# Mutation Workshop: A Nanobody Against an HD Domain

The target is an HD domain-containing protein from Bacillaceae, and the binder is a nanobody.

Target sequence: MSVIQKAISFAAKAHKNQYRKSTDIPYITHPFAVGMLLQEAKCTDAVVAAGILHDTIEDTSTTFEELTEHFGVQIANLVRVASEHDKSLPWSQRKQHTIDMLKDAN

Starting nanobody, the first baseline, numbered sequentially along the chain: EVKLVESGGGLVQPGGSLRLSCAASGSISNYLLMGWYRQTPGKQRDLVADINSNGRIRYGDSVKGRFTISRDNTKNTVYLQMNSLKPEDTAVYYCYGLSRSAAGYWGQGTQVTVSS

Co-folded model of the target and the binder:
């Protein structure tokens, strides 16, 4: 299974019972869309996977150590760096900033 | 081309101190973060400490309060000051760098042994 496929499966399980604010839309649709935009931008598989995983540490019980075990130190640190930069922004800008940060890291 | 070179490892008694250095090729500002991981035989590499380009620092739970990470931009070097060393700190210590291009780099490792 590719690293992108593994990231999708992991994130879907991690966000299982989460929904987009005030809707019945599963939360996984957000990080999946981030991954699609990064793949369209021709980012590396590691960057695309990090985009799909970018909210798992902050919004689920997922730990950095768990991400490292499943995906390695490179992807786990890309997730952490993307998440830390995201918090300095208003909510409405966070999706685009996450994409820009991961594109620039690539 | 990218090279991280560790130094400063060795044998030390419990309660002692060591300072590790990691010299980076090129400018240290070209990294999103740099830091240290450690590994004992048969186990994965565990985070010891890192510092990102914004100066934010993270420590592993077992070293917090005893170890200090710092960087010197003029020497392109990251340091790990290890105080109050315990036998449990015995491991190979690896420098790690995540470049701004999202590539991860490891040093060769330096052995730290804490034993009487």

Every structure, contact and ranking below is computed by a structure prediction model; none has been measured in an assay.

## Asparagine 52 to methionine, serine 101 to asparagine

Q: Asn52 sits in the binder's CDR2 and Ser101 in its CDR3. How does the starting design fare when both change?

A: This mutant ranks worse than the baseline, which stays as it is. In the baseline, Asn52 hydrogen-bonds to target Glu84, and Ser101 makes a backbone-to-backbone hydrogen bond with target Ala105. The mutant has no reliable predicted pose, so its new contacts can't be read. One plausible inference is that methionine, being nonpolar, cannot replace asparagine's hydrogen bond to Glu84.

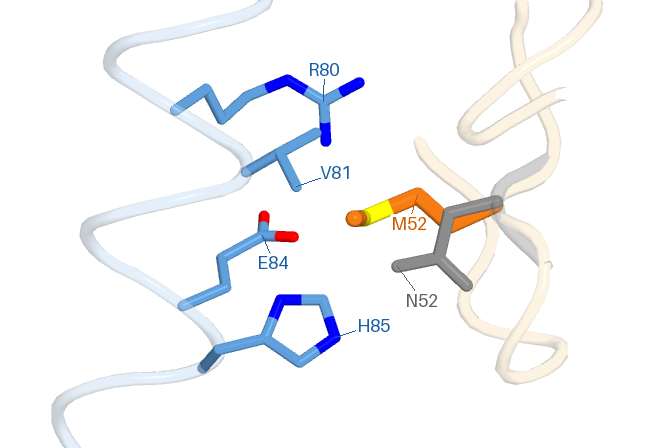
Close-up of asparagine 52 to methionine, laid onto the earlier design's pose, with target residues Arg80, Val81, Glu84 and His85; the old side chain is gray, the new one orange and the target blue. Throughout, dashed lines are the polar contacts of just the one model drawn; the text follows the consensus of the predictions, so the two can differ.

## Leucine 33 to aspartate, serine 101 to arginine

Q: Leu33 is in CDR1. What happens when it becomes acidic while Ser101 in CDR3 becomes a long, basic residue?

A: The mutant ranks far worse, and the baseline is unchanged. Leu33 normally rests against target Asn77 and Val81. No dependable pose is predicted for the mutant, but a charged aspartate is probably a poor partner for the nonpolar Val81. The two mutations come together, so the blame can't be divided.

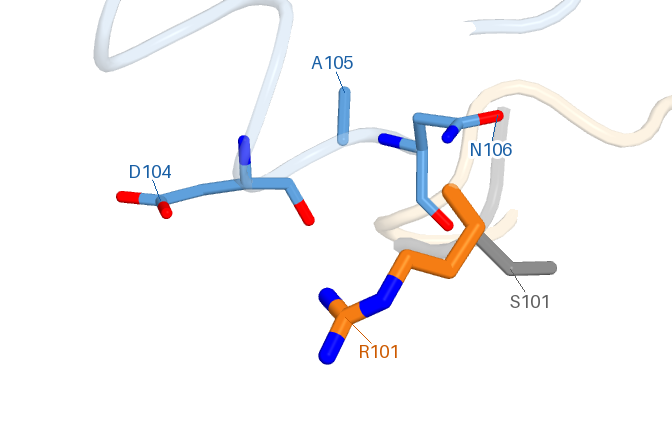
Close-up of serine 101 to arginine, laid onto the earlier design's pose, with target residues Asp104, Ala105 and Asn106.

## Alanine 102 to tyrosine, glycine 104 to aspartate

Q: Both positions are in CDR3, and both start with little or no side chain. What do a large aromatic at 102 and an acid at 104 do?

A: This mutant ranks better and becomes the new baseline. Ala102 touches target Leu78 and Ala105; Tyr102 instead reaches target Val47, Leu78 and Met101, while its backbone keeps a hydrogen bond to target Gln74. Gly104 has only a slight contact with Gln74, whereas Asp104 packs against it. Ser101 loses its backbone bond to Ala105. The larger side chains likely cover more of the target, though the pair is not separated.

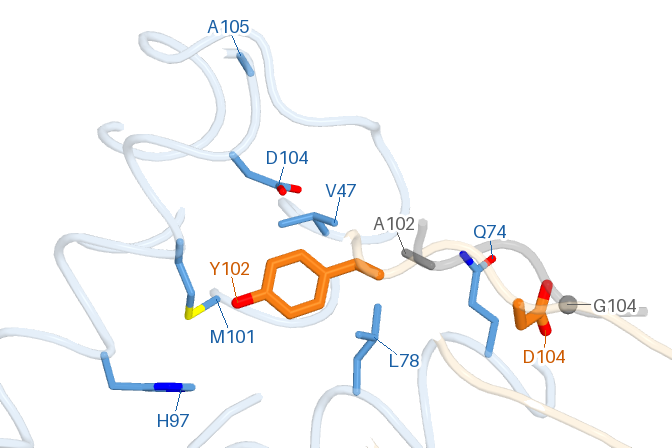
Close-up of alanine 102 to tyrosine and glycine 104 to aspartate, with target residues including Val47, Gln74, Leu78 and Met101.

## Leucine 33 to isoleucine, arginine 58 to tryptophan

Q: Leu33 in CDR1 changes shape only, while Arg58 in CDR2 loses its charge and gains a ring system. Where does this mutant land against the Tyr102/Asp104 baseline?

A: It scores far above it and is carried forward. Arg58 contacts target Phe64, Arg80 and Asn77, but its positive charge lies close to that of Arg80. Trp58 packs on Arg80 without the like charge, which may be part of the gain. Ile33 touches Asn77 and Val81, where Leu33 touches only Asn77 in this baseline. Binder Leu47 also picks up target Phe64. Which mutation matters more is not shown.

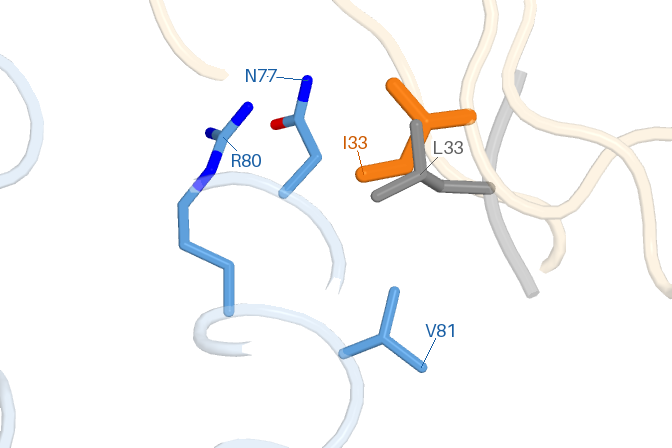
Close-up of leucine 33 to isoleucine, with target residues Asn77, Arg80 and Val81.

## Leucine 98 to phenylalanine, serine 101 to methionine

Q: Leu98, in CDR3, packs on target Asn77 and Leu78. Does a bulkier ring there, alongside methionine at 101, change the ranking?

A: It does: the mutant ranks worse, and the Ile33/Trp58 baseline stays. Phe98 keeps both contacts and adds target Val81, while Met101 makes only a slight contact with Ala105. Elsewhere, Ile33 loses Val81, Tyr37 loses its hydrogen bond to Asn77, and Tyr102 loses one to the backbone of Met101. The bulkier ring may be displacing its neighbours.

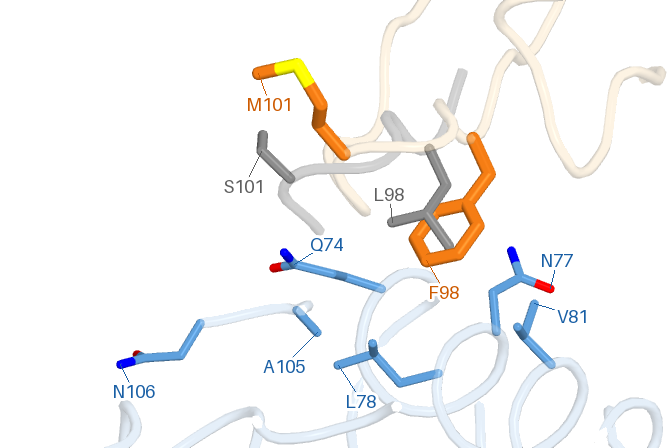
Close-up of leucine 98 to phenylalanine and serine 101 to methionine, with target residues including Asn77, Leu78, Val81 and Ala105.

## Leucine 32 to arginine, leucine 98 to isoleucine

Q: Leu32 in CDR1 packs on target Val81, and Leu98 in CDR3 on Asn77 and Leu78. How does a mutant with arginine and isoleucine at these positions compare?

A: It scores far below the baseline, which is kept. No trustworthy pose is predicted. Arginine's charge suits nonpolar Val81 poorly, which may contribute; the leucine-to-isoleucine change is too subtle for the contacts to explain.

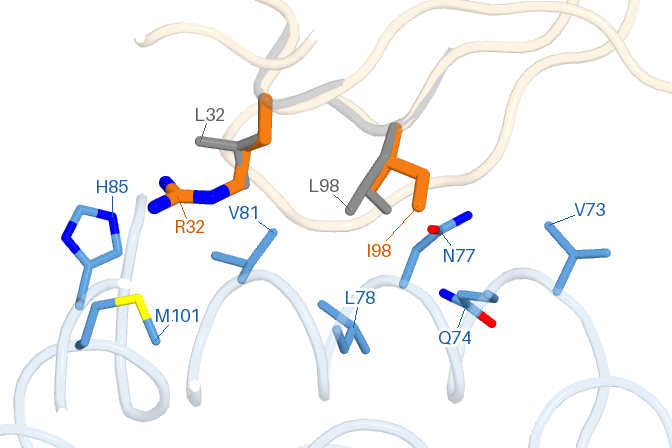
Close-up of leucine 98 to isoleucine and leucine 32 to arginine, laid onto the earlier design's pose, with target residues including Asn77, Leu78 and Val81.

## Tyrosine 96 to histidine, leucine 98 to phenylalanine, serine 101 to arginine

Q: Three CDR3 residues change at once. Tyr96 packs on target Val73 and hydrogen-bonds to Asn77. What is the combined result?

A: The mutant ranks far worse, so the baseline holds. Its interface can't be modelled with confidence. Histidine is smaller and more polar than tyrosine, so it may cover Val73 less well, but any of the three mutations could be responsible.

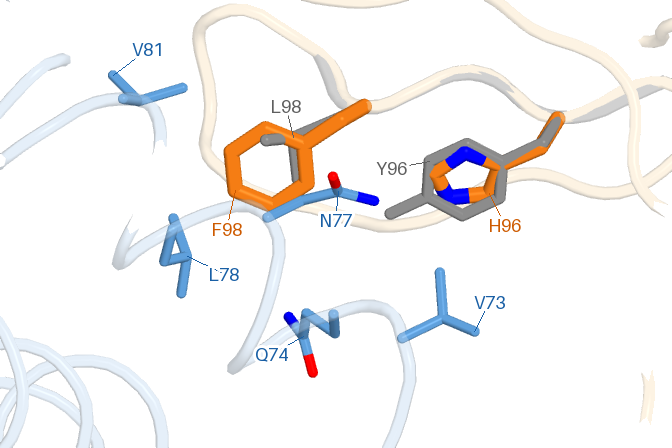
Close-up of leucine 98 to phenylalanine and tyrosine 96 to histidine, laid onto the earlier design's pose, with target residues including Val73, Asn77 and Leu78.

## Arginine 100 to proline, aspartate 104 to asparagine

Q: Arg100 only grazes target Ala105, while Asp104 packs on target Gln74. Both are in CDR3. What do proline and a neutral asparagine do here?

A: Together they rank worse, leaving the baseline in place. Pro100 has no lasting contact with the target, yet Asn104 still packs on Gln74. The contacts therefore offer little explanation; proline's rigidity in the loop is one possibility.

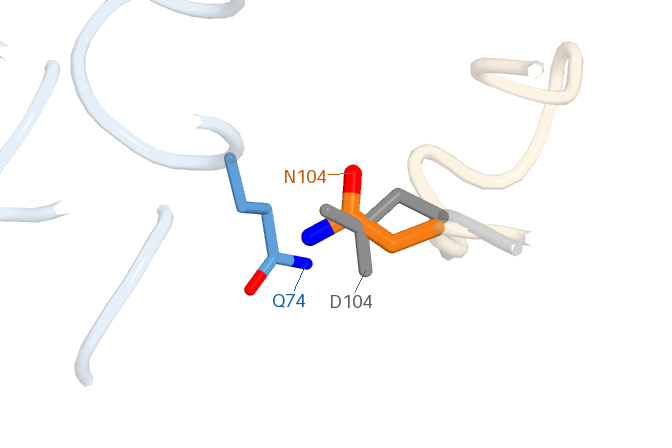
Close-up of aspartate 104 to asparagine, with target residue Gln74.

## Arginine 56 to phenylalanine, tryptophan 58 to glutamine, tyrosine 96 to lysine

Q: Arg56 and Trp58 are in CDR2, Tyr96 in CDR3. How does replacing all three affect the predicted ranking?

A: The mutant falls far below the baseline, which remains. Before the change, Arg56 forms a salt bridge with target Glu84, Trp58 packs on Arg80, and Tyr96 contacts Val73 and Asn77. The mutant's own pose is too uncertain to read. Uncharged phenylalanine cannot form that salt bridge, a likely part of the loss.

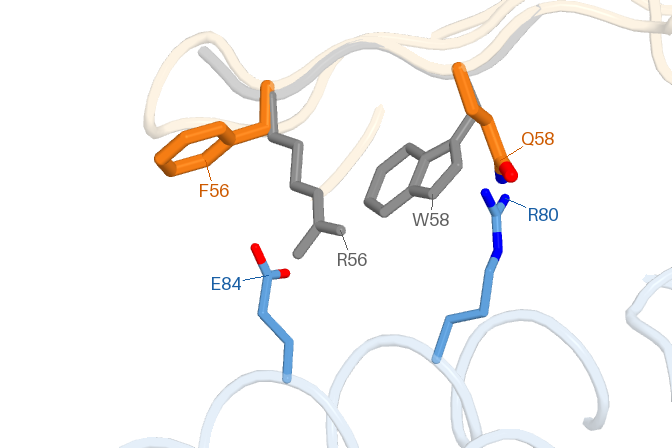
Close-up of tryptophan 58 to glutamine and arginine 56 to phenylalanine, laid onto the earlier design's pose, with target residues Arg80 and Glu84.

## Leucine 32 to tyrosine, arginine 100 to leucine, aspartate 104 to leucine

Q: CDR1 gains an aromatic at 32, and CDR3 swaps two charged residues for leucines. Better or worse?

A: Far worse, so the baseline carries on. The earlier contacts are Leu32 on target Val81, Arg100 lightly on Ala105, and Asp104 on Gln74; none can be traced reliably in the mutant. Leucine is a less natural neighbour than aspartate for polar Gln74, which may matter, but three mutations share this result.

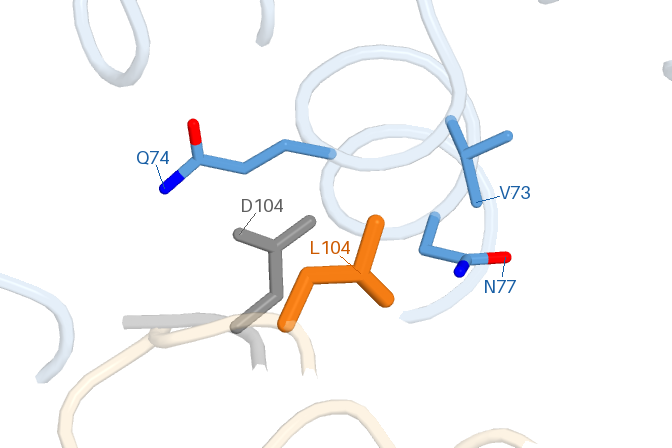
Close-up of aspartate 104 to leucine, with target residues Val73, Gln74 and Asn77.

## Tryptophan 58 to tyrosine, serine 101 to asparagine

Q: One aromatic replaces another at CDR2 position 58, while Ser101 in CDR3 becomes asparagine. Does the ranking move?

A: Hardly: the mutant scores about level with the baseline, which is retained. Trp58 packs on target Arg80; Tyr58 instead hydrogen-bonds to target Glu65. Asn101, like Ser101, makes only slight contact. Perhaps the new hydrogen bond offsets the lost packing.

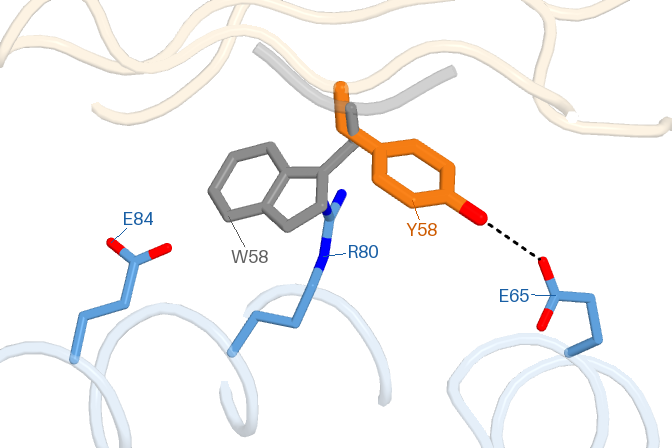
Close-up of tryptophan 58 to tyrosine, with target residues Glu65, Arg80 and Glu84.

## Isoleucine 33 to tyrosine, aspartate 50 to glutamine, tyrosine 102 to tryptophan

Q: These mutations span all three CDRs. Ile33 packs on target Asn77 and Val81, Asp50 forms a salt bridge with Arg80, and Tyr102 reaches Val47, Leu78, Leu102 and Ala105. What follows?

A: The mutant ranks far worse, and the baseline doesn't change. No secure pose emerges from the modelling. Glutamine has no charge with which to keep the salt bridge to Arg80, a probable cost, though larger rings at 33 and 102 may also contribute.

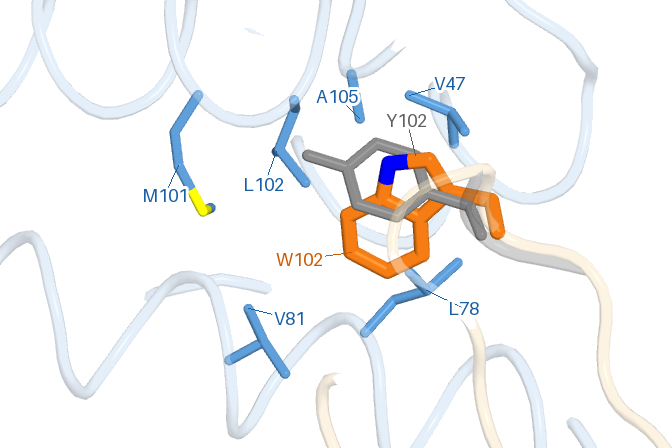
Close-up of tyrosine 102 to tryptophan, laid onto the earlier design's pose, with target residues including Val47, Leu78, Leu102 and Ala105.

## Asparagine 52 to serine, arginine 56 to phenylalanine, leucine 98 to phenylalanine

Q: Two CDR2 residues that engage target Glu84 change, along with Leu98 in CDR3. How does the mutant score?

A: Far below the baseline, which stays. Asn52's hydrogen bond and Arg56's salt bridge to Glu84 both go, and neither Ser52 nor Phe56 holds a steady target contact. Phe98 reaches Gln74, Asn77, Leu78 and Val81, but Ile33 again loses Val81 and Tyr37 its bond to Asn77. Added contact at 98 apparently doesn't make up for these losses.

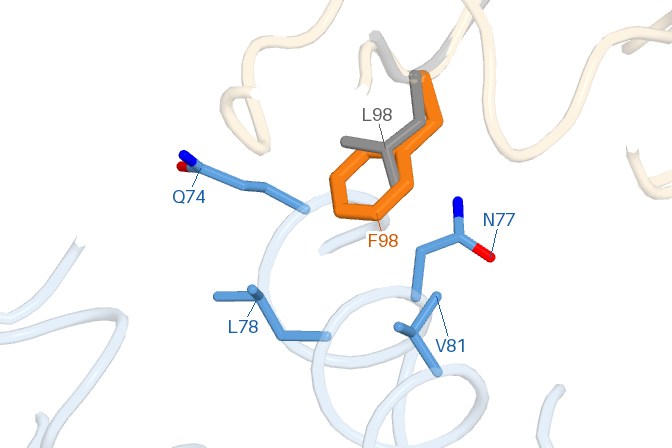
Close-up of leucine 98 to phenylalanine, with the old binder laid onto the new pose and target residues Gln74, Asn77, Leu78 and Val81.

## Isoleucine 33 to leucine, asparagine 52 to methionine, serine 101 to asparagine

Q: Position 33 returns to its original leucine, and the Met52/Asn101 pair reappears, now beside Trp58, Tyr102 and Asp104. Does the new setting matter?

A: This time the mutant ranks better and becomes the baseline. Met52 gives up the hydrogen bond to target Glu84 but packs on Val81, Glu84 and Asp86. Arg56 and Trp58 gain packing on Glu84, and Tyr102 gains Pro90. Against that, Leu33 keeps Asn77 but not Val81, Leu32 also loses Val81, and Asn101 has no steady contact. Methionine's longer nonpolar side chain may pay off here, but why the same pair ranks worse in the starting design is not explained by the contacts.

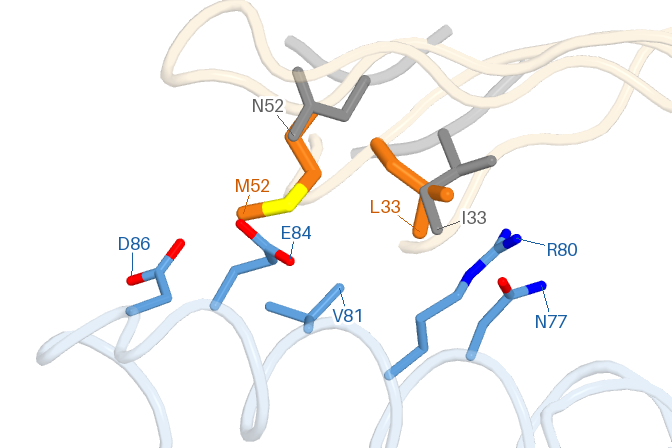
Close-up of isoleucine 33 to leucine and asparagine 52 to methionine, with target residues Asn77, Arg80, Val81, Glu84 and Asp86.

## Leucine 32 to phenylalanine, alanine 103 to aspartate

Q: Leu32 in CDR1 lightly touches target Leu78, Asp86, Ser88 and Leu89; Ala103 in CDR3 grazes Gln74. What do a ring and an acid bring?

A: No real change in ranking, so the baseline is kept. Phe32 packs on target Val81, Asp86 and Leu89, while Asp103 still only grazes Gln74. Met52 swaps Val81 for Arg80, and Trp58 loses Arg80 and Glu84. The gains and losses seem to cancel.

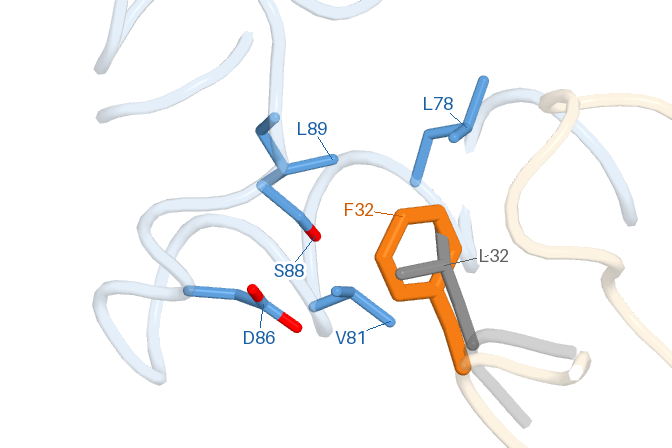
Close-up of leucine 32 to phenylalanine, with target residues Leu78, Val81, Asp86, Ser88 and Leu89.

## Leucine 33 to phenylalanine, aspartate 50 to asparagine, tyrosine 102 to threonine

Q: Tyr102 now packs on target Val47, Leu78, Leu89 and Pro90, and its side chain hydrogen-bonds to the backbone of Ser88. What if it shrinks to threonine while 33 and 50 also change?

A: The mutant ranks far worse, and the baseline stands. Its pose is not predicted reliably. Threonine is too small to cover all that tyrosine does, and neutral asparagine can't maintain Asp50's salt bridge to target Arg80; either could plausibly contribute.

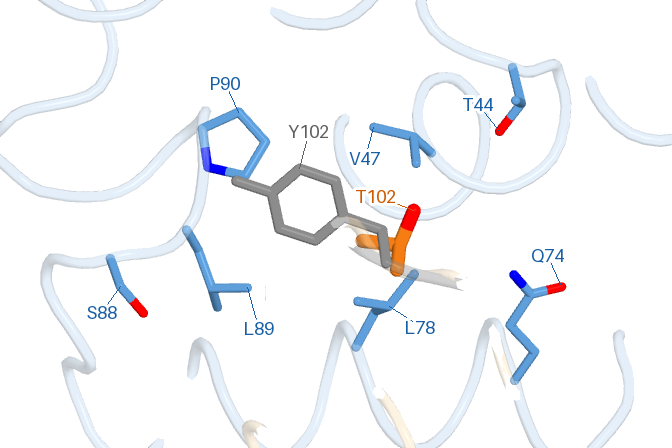
Close-up of tyrosine 102 to threonine, laid onto the earlier design's pose, with target residues including Val47, Leu78, Ser88, Leu89 and Pro90.

## The final design

The best-ranked design is the mutant that brings in Met52 and Asn101 and restores Leu33. It also carries Trp58, Tyr102 and Asp104, and is predicted to rank far better than the starting nanobody.

Final sequence: EVKLVESGGGLVQPGGSLRLSCAASGSISNYLLMGWYRQTPGKQRDLVADIMSNGRIWYGDSVKGRFTISRDNTKNTVYLQMNSLKPEDTAVYYCYGLSRNYADYWGQGTQVTVSS

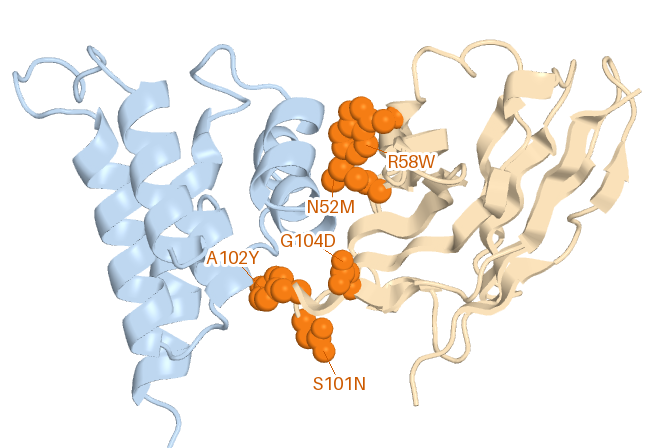
The whole final complex, with the target pale blue, the binder pale orange and the side chains that differ from the start shown as orange spheres.

## What this target wants from a binder

The predictions favor a mostly nonpolar and aromatic surface, with charges placed opposite their partners. At 102, tyrosine is the preferred side chain, spanning target Val47, Leu78, Leu89 and Pro90; mutants with tryptophan or threonine there rank far worse, though always with other mutations. At 58, an aromatic suits the ground near target Arg80 and Glu84: tryptophan appears in the best design and tyrosine is about as good, while arginine brings a like charge close to Arg80.

Position 33 favors leucine or isoleucine against target Asn77; aspartate, tyrosine and phenylalanine all appear in far worse mutants. Leucine at 98 looks best left alone, since phenylalanine gains contacts yet coincides with losses around it, and isoleucine fares no better. At 32, leucine or phenylalanine is tolerated, while arginine and tyrosine occur in poor company.

Two charges appear worth keeping: Asp50 opposite target Arg80, and Arg56 opposite target Glu84. Asp104 beside target Gln74 is also favored, with less certainty. Tyr96 against target Val73 has no successful replacement here.

Methionine at 52 depends on its setting, ranking worse in the starting design and better beside Trp58 and Tyr102. Position 101 makes little contact, and asparagine is acceptable there, but both mutants with arginine rank far worse. Because nearly every mutant combines several mutations, these are leanings in the predictions rather than proven rules.